# Editing a nanobody against a Curtobacterium helix-turn-helix protein

The target, a helix-turn-helix domain-containing protein from Curtobacterium: MTVDAPMKTELPSPRLRRLLTLAETADALRKNESQLRWMIQQKTAPPHAKVGGRIYFDADLLAAWLDEQFEASA

The starting nanobody: EVQLVESGGGQVETGGSLRLSCQASGSISLLLFMAWFRQRPGKEREFVATINIGDGSTTYGSSVKGRFTISRDNAKSTVYLQMNSLKPEDTAVYYCYASSIRYSSWGQGTQVTVSS

In silico complex, binder last:
């Protein structure tokens, strides 16, 4: 299934807290936090933002980043 | 919550340029990212570009890197997508996306058509 977010009628859907922590993102990538922090330092990590000293990743942007990785390897 | 209004779509010939705008309103002080996605005919929605609202850093999809530029205004309420060297395969509905600490929002989309 490759449908991400419905564009037509998704406004009523709950969208609270669609952010992932560093730990959650590392787990999703099958990595530990140190590996993900290294990726951030090397500028190879998914899009991220720092809020109050913590790093967050957007779930939709992470999914898109993963799609780009697979397409680049094709 | 944040409302997004896209503008700037239209028809242009191959090799041409367009600039899309997305104006955010509402609870914009909590925005972390704004982004552009597109859905080409018969294809799934795909990532185009994103900008980190806080530090201005950008990330681009591989198919548009070098041709498209995402930017923001000084008030950080509007983002732009400058699309240069347009190709027929850039024909799509372009959607603005915004993400904050609490929620995410999608715009209604604006059609871009690149004719050969």
């Amino acid at each position: 299934m490759t449908v991400d977010a419905p564009m037509k009628t998704e406004l009523p859907s709950p969208r609270l807290r669609r952010l992932l922590t560093l730990a959650e993102t590392a787990d999703a990538l099958r990595k530990n936090e140190s590996q993900l922090r290294w990726m951030i330092q090397q500028k190879t990590a998914p899009p991220h933002a720092k809020v109050g000293g913590r790093i967050y990743f957007d779930a939709d942007l992470l999914a898109a980043w993963l799609d780009e990785q697979f397409e680049a390897s094709a | 919550e944040v409302q997004l209004v896209e503008s700037g779509g239209g028809q242009v010939e191959t090799g041409g340029s367009l600039r899309l705008s997305c104006q955010a309103s509402g609870s914009i002080s909590l925005l972390l990212f704004m982004a552009w996605f597109r859905q080409r005919p018969g294809k799934e929605r795909e990532f185009v570009a994103t900008i980190n609202i806080g530090d201005g850093s950008t990330t681009y999809g591989s198919s548009v890197k070098g041709r498209f530029t995402i930017s923001r205004d000084n008030a950080k309420s509007t983002v732009y997508l400058q699309m240069n060297s347009l190709k027929p395969e850039d024909t799509a509905v372009y959607y603005c996306y915004a993400s904050s600490i609490r929620y995410s929002s999608w715009g209604q989309g604006t059609q871009v058509t690149v004719s050969s």

The target's site combines nonpolar side chains (Leu19, Pro47, Val51, Leu61) with charged ones (Arg17, Asp58, Asp60, Glu68). The binder meets it with all three CDR loops and part of its framework. Numbering is sequential along each chain, not by an antibody scheme.

Nothing here is measured; every structure and outcome is a computed prediction. Each round edits the best design so far, called the reference.

## CDR2 and the target's proline loop

In round 1, with T50Y/I101E, the binder is predicted to hold the target less tightly. In the reference, CDR2's Thr50 rests on target Pro47 and Leu61, and CDR3's Ile101 on target Val51. The variant cannot be placed reliably, so crowding at 50 and charge against a nonpolar patch at 101 are only possible causes.

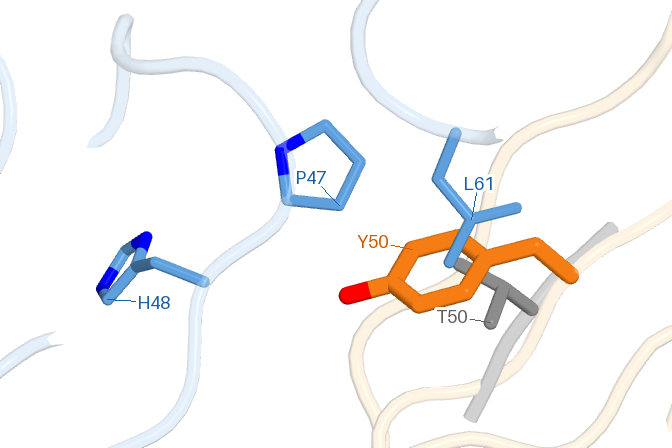
T50Y beside target Pro47, His48 and Leu61, with the old side chain gray, the new one orange and target residues blue. Throughout, dashed lines are the polar contacts of just the one model drawn; some don't hold up in repeat predictions, and the text doesn't count them.

Round 2 evaluates T59W/I101Y, which is modelled to bind far more strongly. Binder Thr59 touches only target Pro47, whereas Trp59 spreads over Pro46, Pro47 and His48 and hydrogen-bonds to the Ala45 backbone. Aromatic faces generally pair well with proline rings. Binder position 101 trades target Val51 for Leu19, while the binder's Arg102 and Tyr103 lose their contacts with target Arg17 and Arg15. The two effects cannot be separated, and both edits enter the reference.

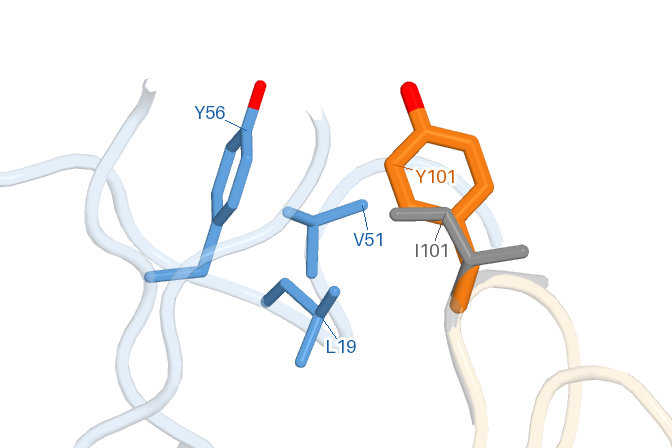
I101Y near target Leu19, Val51 and Tyr56.

In round 3, swapping in W59E is expected to leave a much weaker binder, with no dependable pose. Glutamate offers neither the broad ring nor the hydrogen-bond donor of binder Trp59, which probably explains the loss.

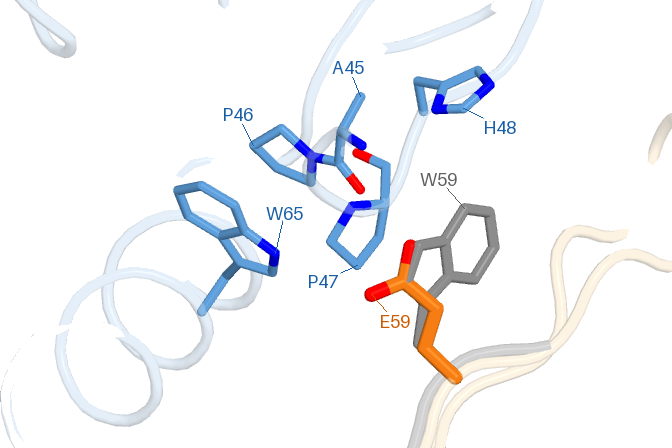
W59E laid onto the reference pose, with target Ala45, Pro46, Pro47, His48 and Trp65.

For round 4's W59H/Y103Q variant, predicted affinity falls. Binder His59 keeps only the contact with target Pro47, while position 103 merely grazes the target before and after. The smaller ring at 59 is the likelier cause, though it is not tested alone.

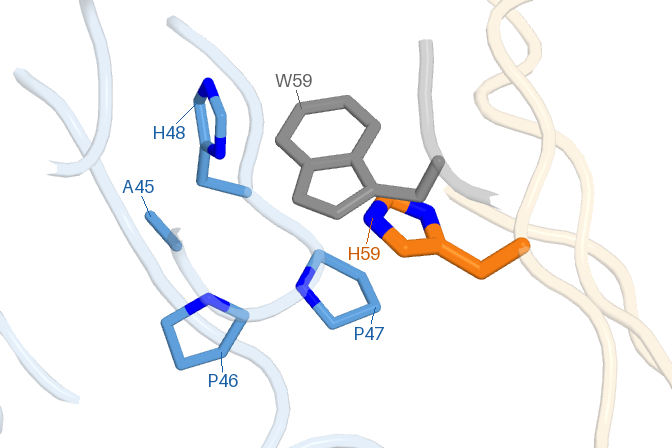
W59H against target Ala45, Pro46, Pro47 and His48.

## CDR1 and the center of the site

The computed effect of L32F/Y101R on affinity, in round 5, is detrimental. CDR1's Phe32 covers target Leu19 and Val51 just as leucine does. Binder Arg101 only brushes target Arg17 and Leu19, so losing tyrosine's nonpolar contact with Leu19 may be the cost.

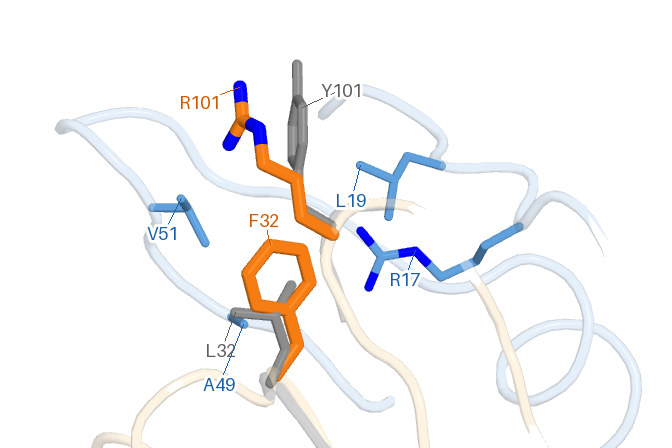
L32F/Y101R, with the old binder laid onto the new pose, near target Arg17, Leu19, Ala49 and Val51.

If round 6's F33Y/S99A is tested, it is predicted to come out far behind the reference. Binder Phe33 nestles among target Pro47, His48, Ala49, Asp58 and Leu61, and binder Ser99 hydrogen-bonds to Asp58. The edits add a hydroxyl to the enclosed ring and remove the bonding one. Either could matter, and no clear pose emerges.

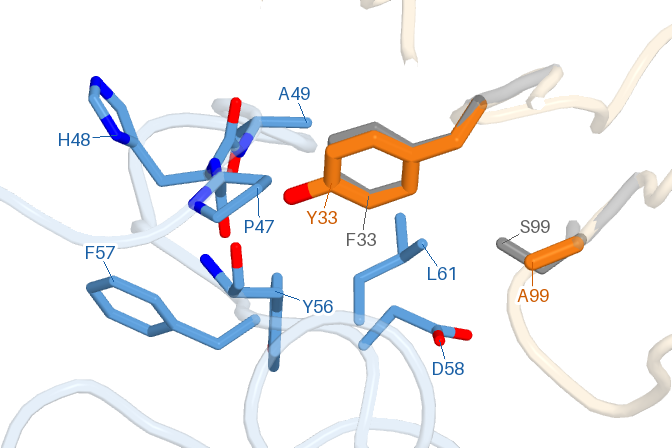
F33Y/S99A laid onto the reference pose, around target Pro47, Ala49, Asp58 and Leu61.

With L32S/Y97N, in round 7, modelled binding is much looser. Binder Ser32 scarcely reaches target Leu19 and Val51. Binder Tyr97 hydrogen-bonds to target Asp58 and Asp60 and leans on Leu61, but Asn97 makes no lasting contact. Both replacements seem too short, and a new contact between binder Asn52 and target Ala49 does not compensate.

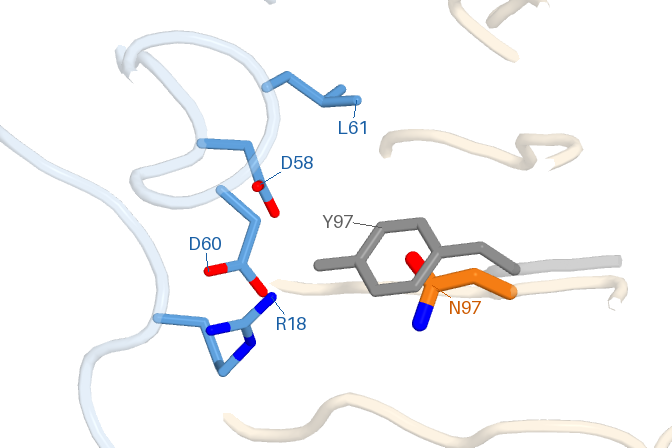
Y97N facing target Arg18, Asp58, Asp60 and Leu61.

Round 8 evaluates T50Q/Y103V, predicted to bind far more weakly and without a settled position. Binder Tyr103 only skims target Arg18, so suspicion falls on position 50, where a longer, polar glutamine would face nonpolar target Pro47 and Leu61.

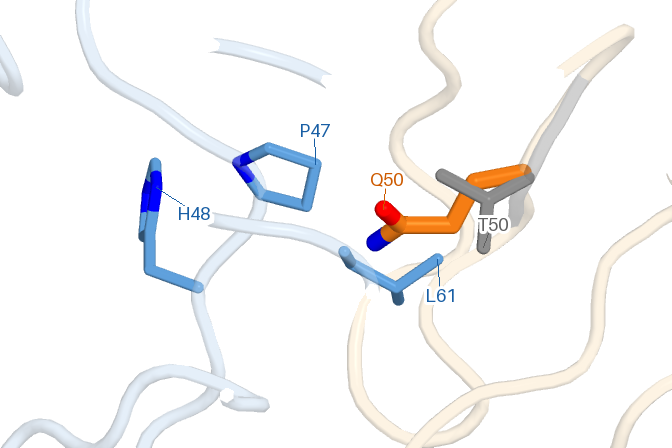
T50Q laid onto the reference pose, with target Pro47, His48 and Leu61.

Swapping in F33Y/S104G in round 9 is expected to weaken binding greatly, and the pose is uncertain. A second loss with binder Tyr33 suggests that its pocket has no room for a hydroxyl. However, glycine also removes binder Ser104's hydrogen bond to target Arg18.

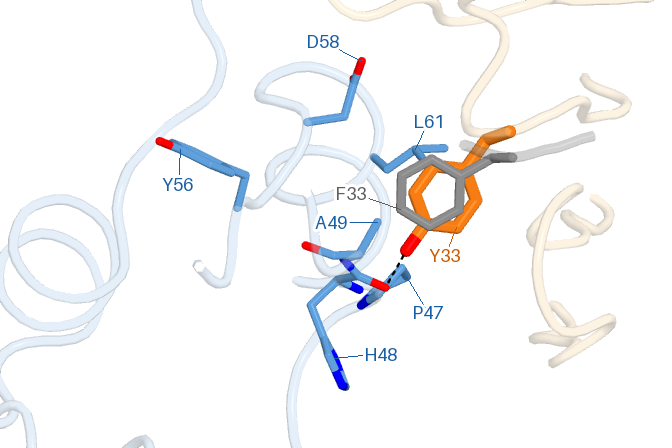
F33Y among target Pro47, His48, Ala49, Asp58 and Leu61.

For round 10's F33V/S104D variant, computed affinity falls steeply, leaving no trustworthy pose. Valine may underfill the space that binder Phe33 occupies. Aspartate could in principle pair with target Arg18, Ser104's partner, but the site also carries acids that could repel it.

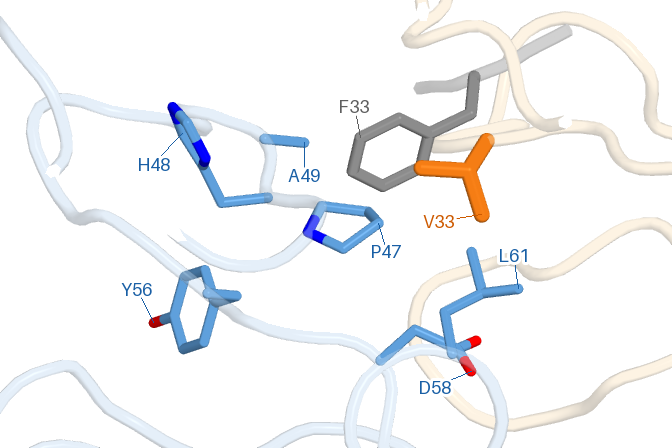
F33V among target Pro47, His48, Ala49, Asp58 and Leu61.

## CDR3 and the target's charged patch

In round 11, the predicted effect of S99W on affinity is severely detrimental. Binder Ser99's small hydroxyl, bonded to target Asp58, gives way to a double ring that probably cannot fit, although there is no reliable pose to confirm this.

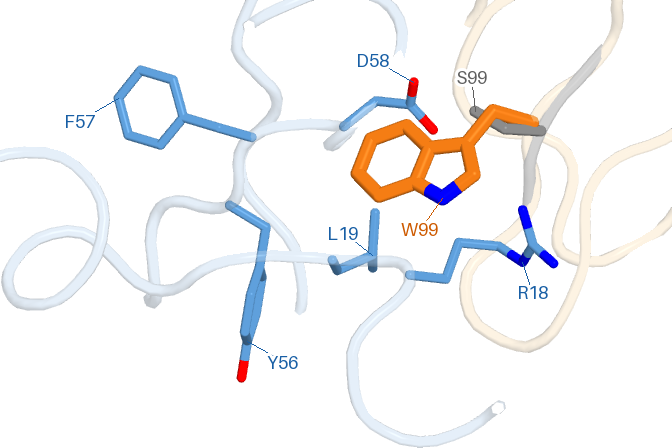
S99W laid onto the reference pose, near target Arg18, Leu19, Tyr56 and Asp58.

If round 12's S99K is tested, it is expected to trail the reference. Binder Lys99 replaces serine's hydrogen bond with a salt bridge to target Asp58, bonds to the Arg17 backbone and lies against Leu19. The binder's Tyr101 and Tyr103 also gain contacts with target Val51 and Leu16. These gains do not explain the result; burying a long, charged side chain may cost more than it returns.

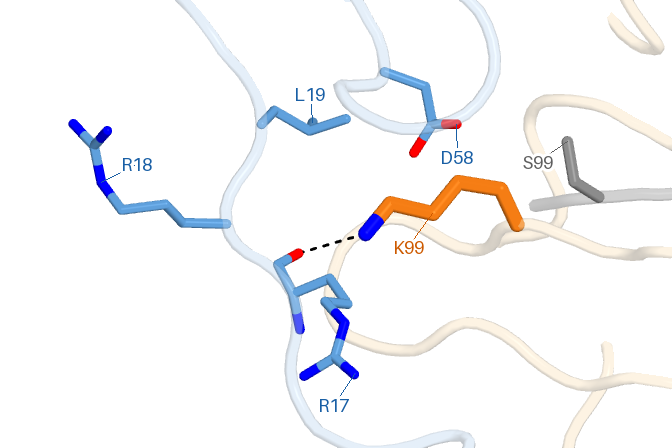
S99K with target Arg17, Arg18, Leu19 and Asp58.

With S99P, in round 13, the modelled binder holds less tightly. Its Pro99 touches target Asp58 but cannot donate a hydrogen bond. The pose shifts, and binder Leu32 picks up target Ala49. Together, these single edits suggest that position 99 suits a small donor.

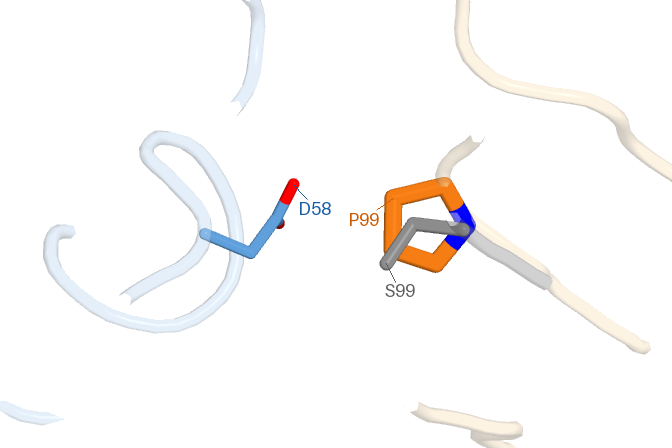
S99P beside target Asp58, with the old binder laid onto the new pose.

Round 14 evaluates S104R, which is predicted to bind more strongly. Binder Arg104 gives up serine's hydrogen bond to target Arg18, lies against that residue instead and forms a salt bridge with Asp60. Arginines can stack despite their like charges, and the nearby acid plausibly offsets the repulsion. S104R joins the reference.

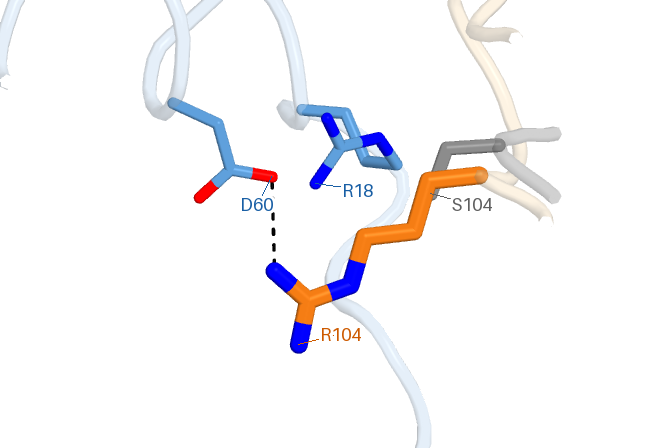
S104R with target Arg18 and Asp60.

Swapping in Y101F/Y103R in round 15 is expected to leave an about equally good binder. Its Phe101 keeps target Leu19 and adds Tyr56, while position 103 goes from grazing target Arg18 to sitting near the like-charged Arg15. The effects may cancel or both be small, and the reference stays unchanged.

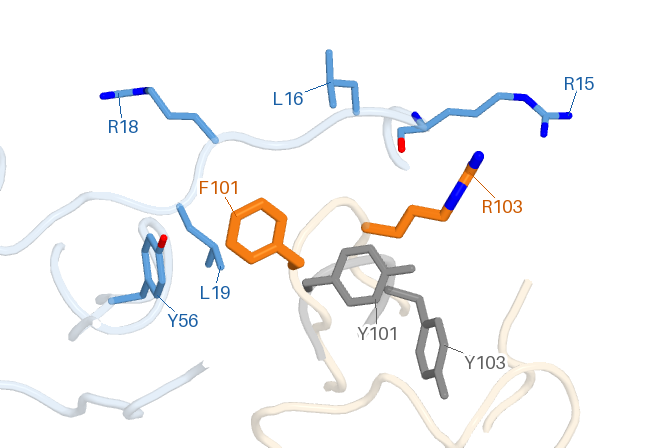
Y101F/Y103R near target Arg15, Arg18, Leu19 and Tyr56.

## The surface around target Pro47 and Leu61

For round 16's F33Y/T50H variant, predicted affinity drops sharply, and no convincing pose is found. Binder Phe33 and Thr50 both press on target Pro47 and Leu61, so enlarging both with polar groups may overcrowd a shared nonpolar surface.

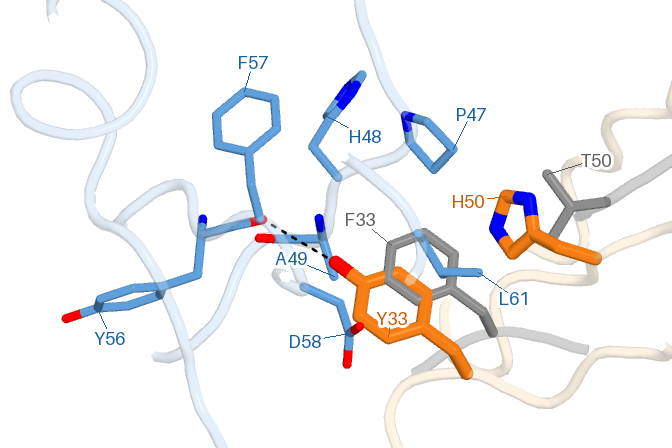
F33Y/T50H around target Pro47, His48, Asp58 and Leu61.

In round 17, the computed effect of T50I/Y103W on affinity is beneficial. Binder Ile50 keeps threonine's branched shape and its contacts with target Pro47 and Leu61, but is wholly nonpolar. Binder Trp103, like tyrosine, hardly reaches target Arg18. In the framework, Phe47 leaves target Leu61 for Trp65 and Glu68, and Glu46 nears the like-charged target Glu71. A better nonpolar match at 50 is plausible, but neither edit is isolated. Both are kept.

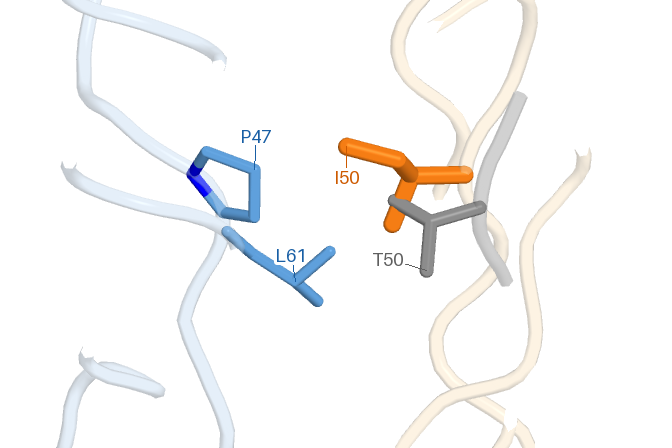
T50I against target Pro47 and Leu61.

## The whole interface

The best design carries T50I/T59W/I101Y/Y103W/S104R and is predicted to bind far better than the start: EVQLVESGGGQVETGGSLRLSCQASGSISLLLFMAWFRQRPGKEREFVAIINIGDGSTWYGSSVKGRFTISRDNAKSTVYLQMNSLKPEDTAVYYCYASSYRWRSWGQGTQVTVSS

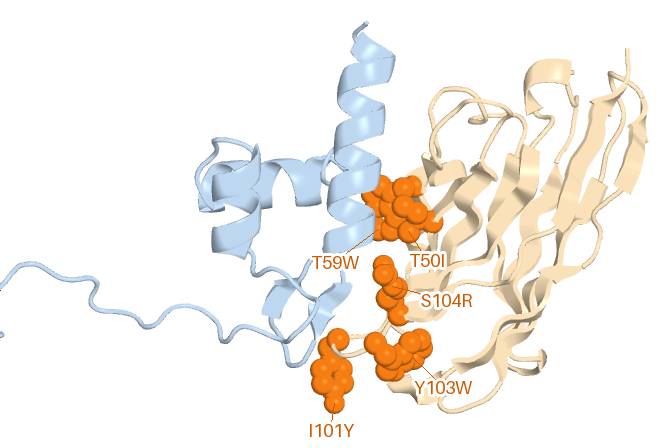
The final complex, with the target pale blue, the binder pale orange and side chains that differ from the start as orange spheres.

The predictions favor a closely fitted nonpolar center, with binder Phe33 and Ile50 on target Pro47 and Leu61, and binder Trp59 across the proline loop. Beside it, binder Leu32 and an aromatic ring at 101 cover target Leu19. For the charged patch of target Arg18, Asp58 and Asp60, they favor the binder's hydrogen-bonding Tyr97, small Ser99 and long, positive Arg104. Binder position 103 makes little contact and shows no clear preference. The binder's Phe37, Phe47, Asn52 and Ser62 also contact the target but are never varied.

The predictions argue most directly against glutamate at binder position 59 and tryptophan, lysine or proline at 99. From paired edits, and so less certainly, they also disfavor replacing Phe33, putting larger polar groups at 50, shrinking 32, 59 or 97, and placing a charge at 101.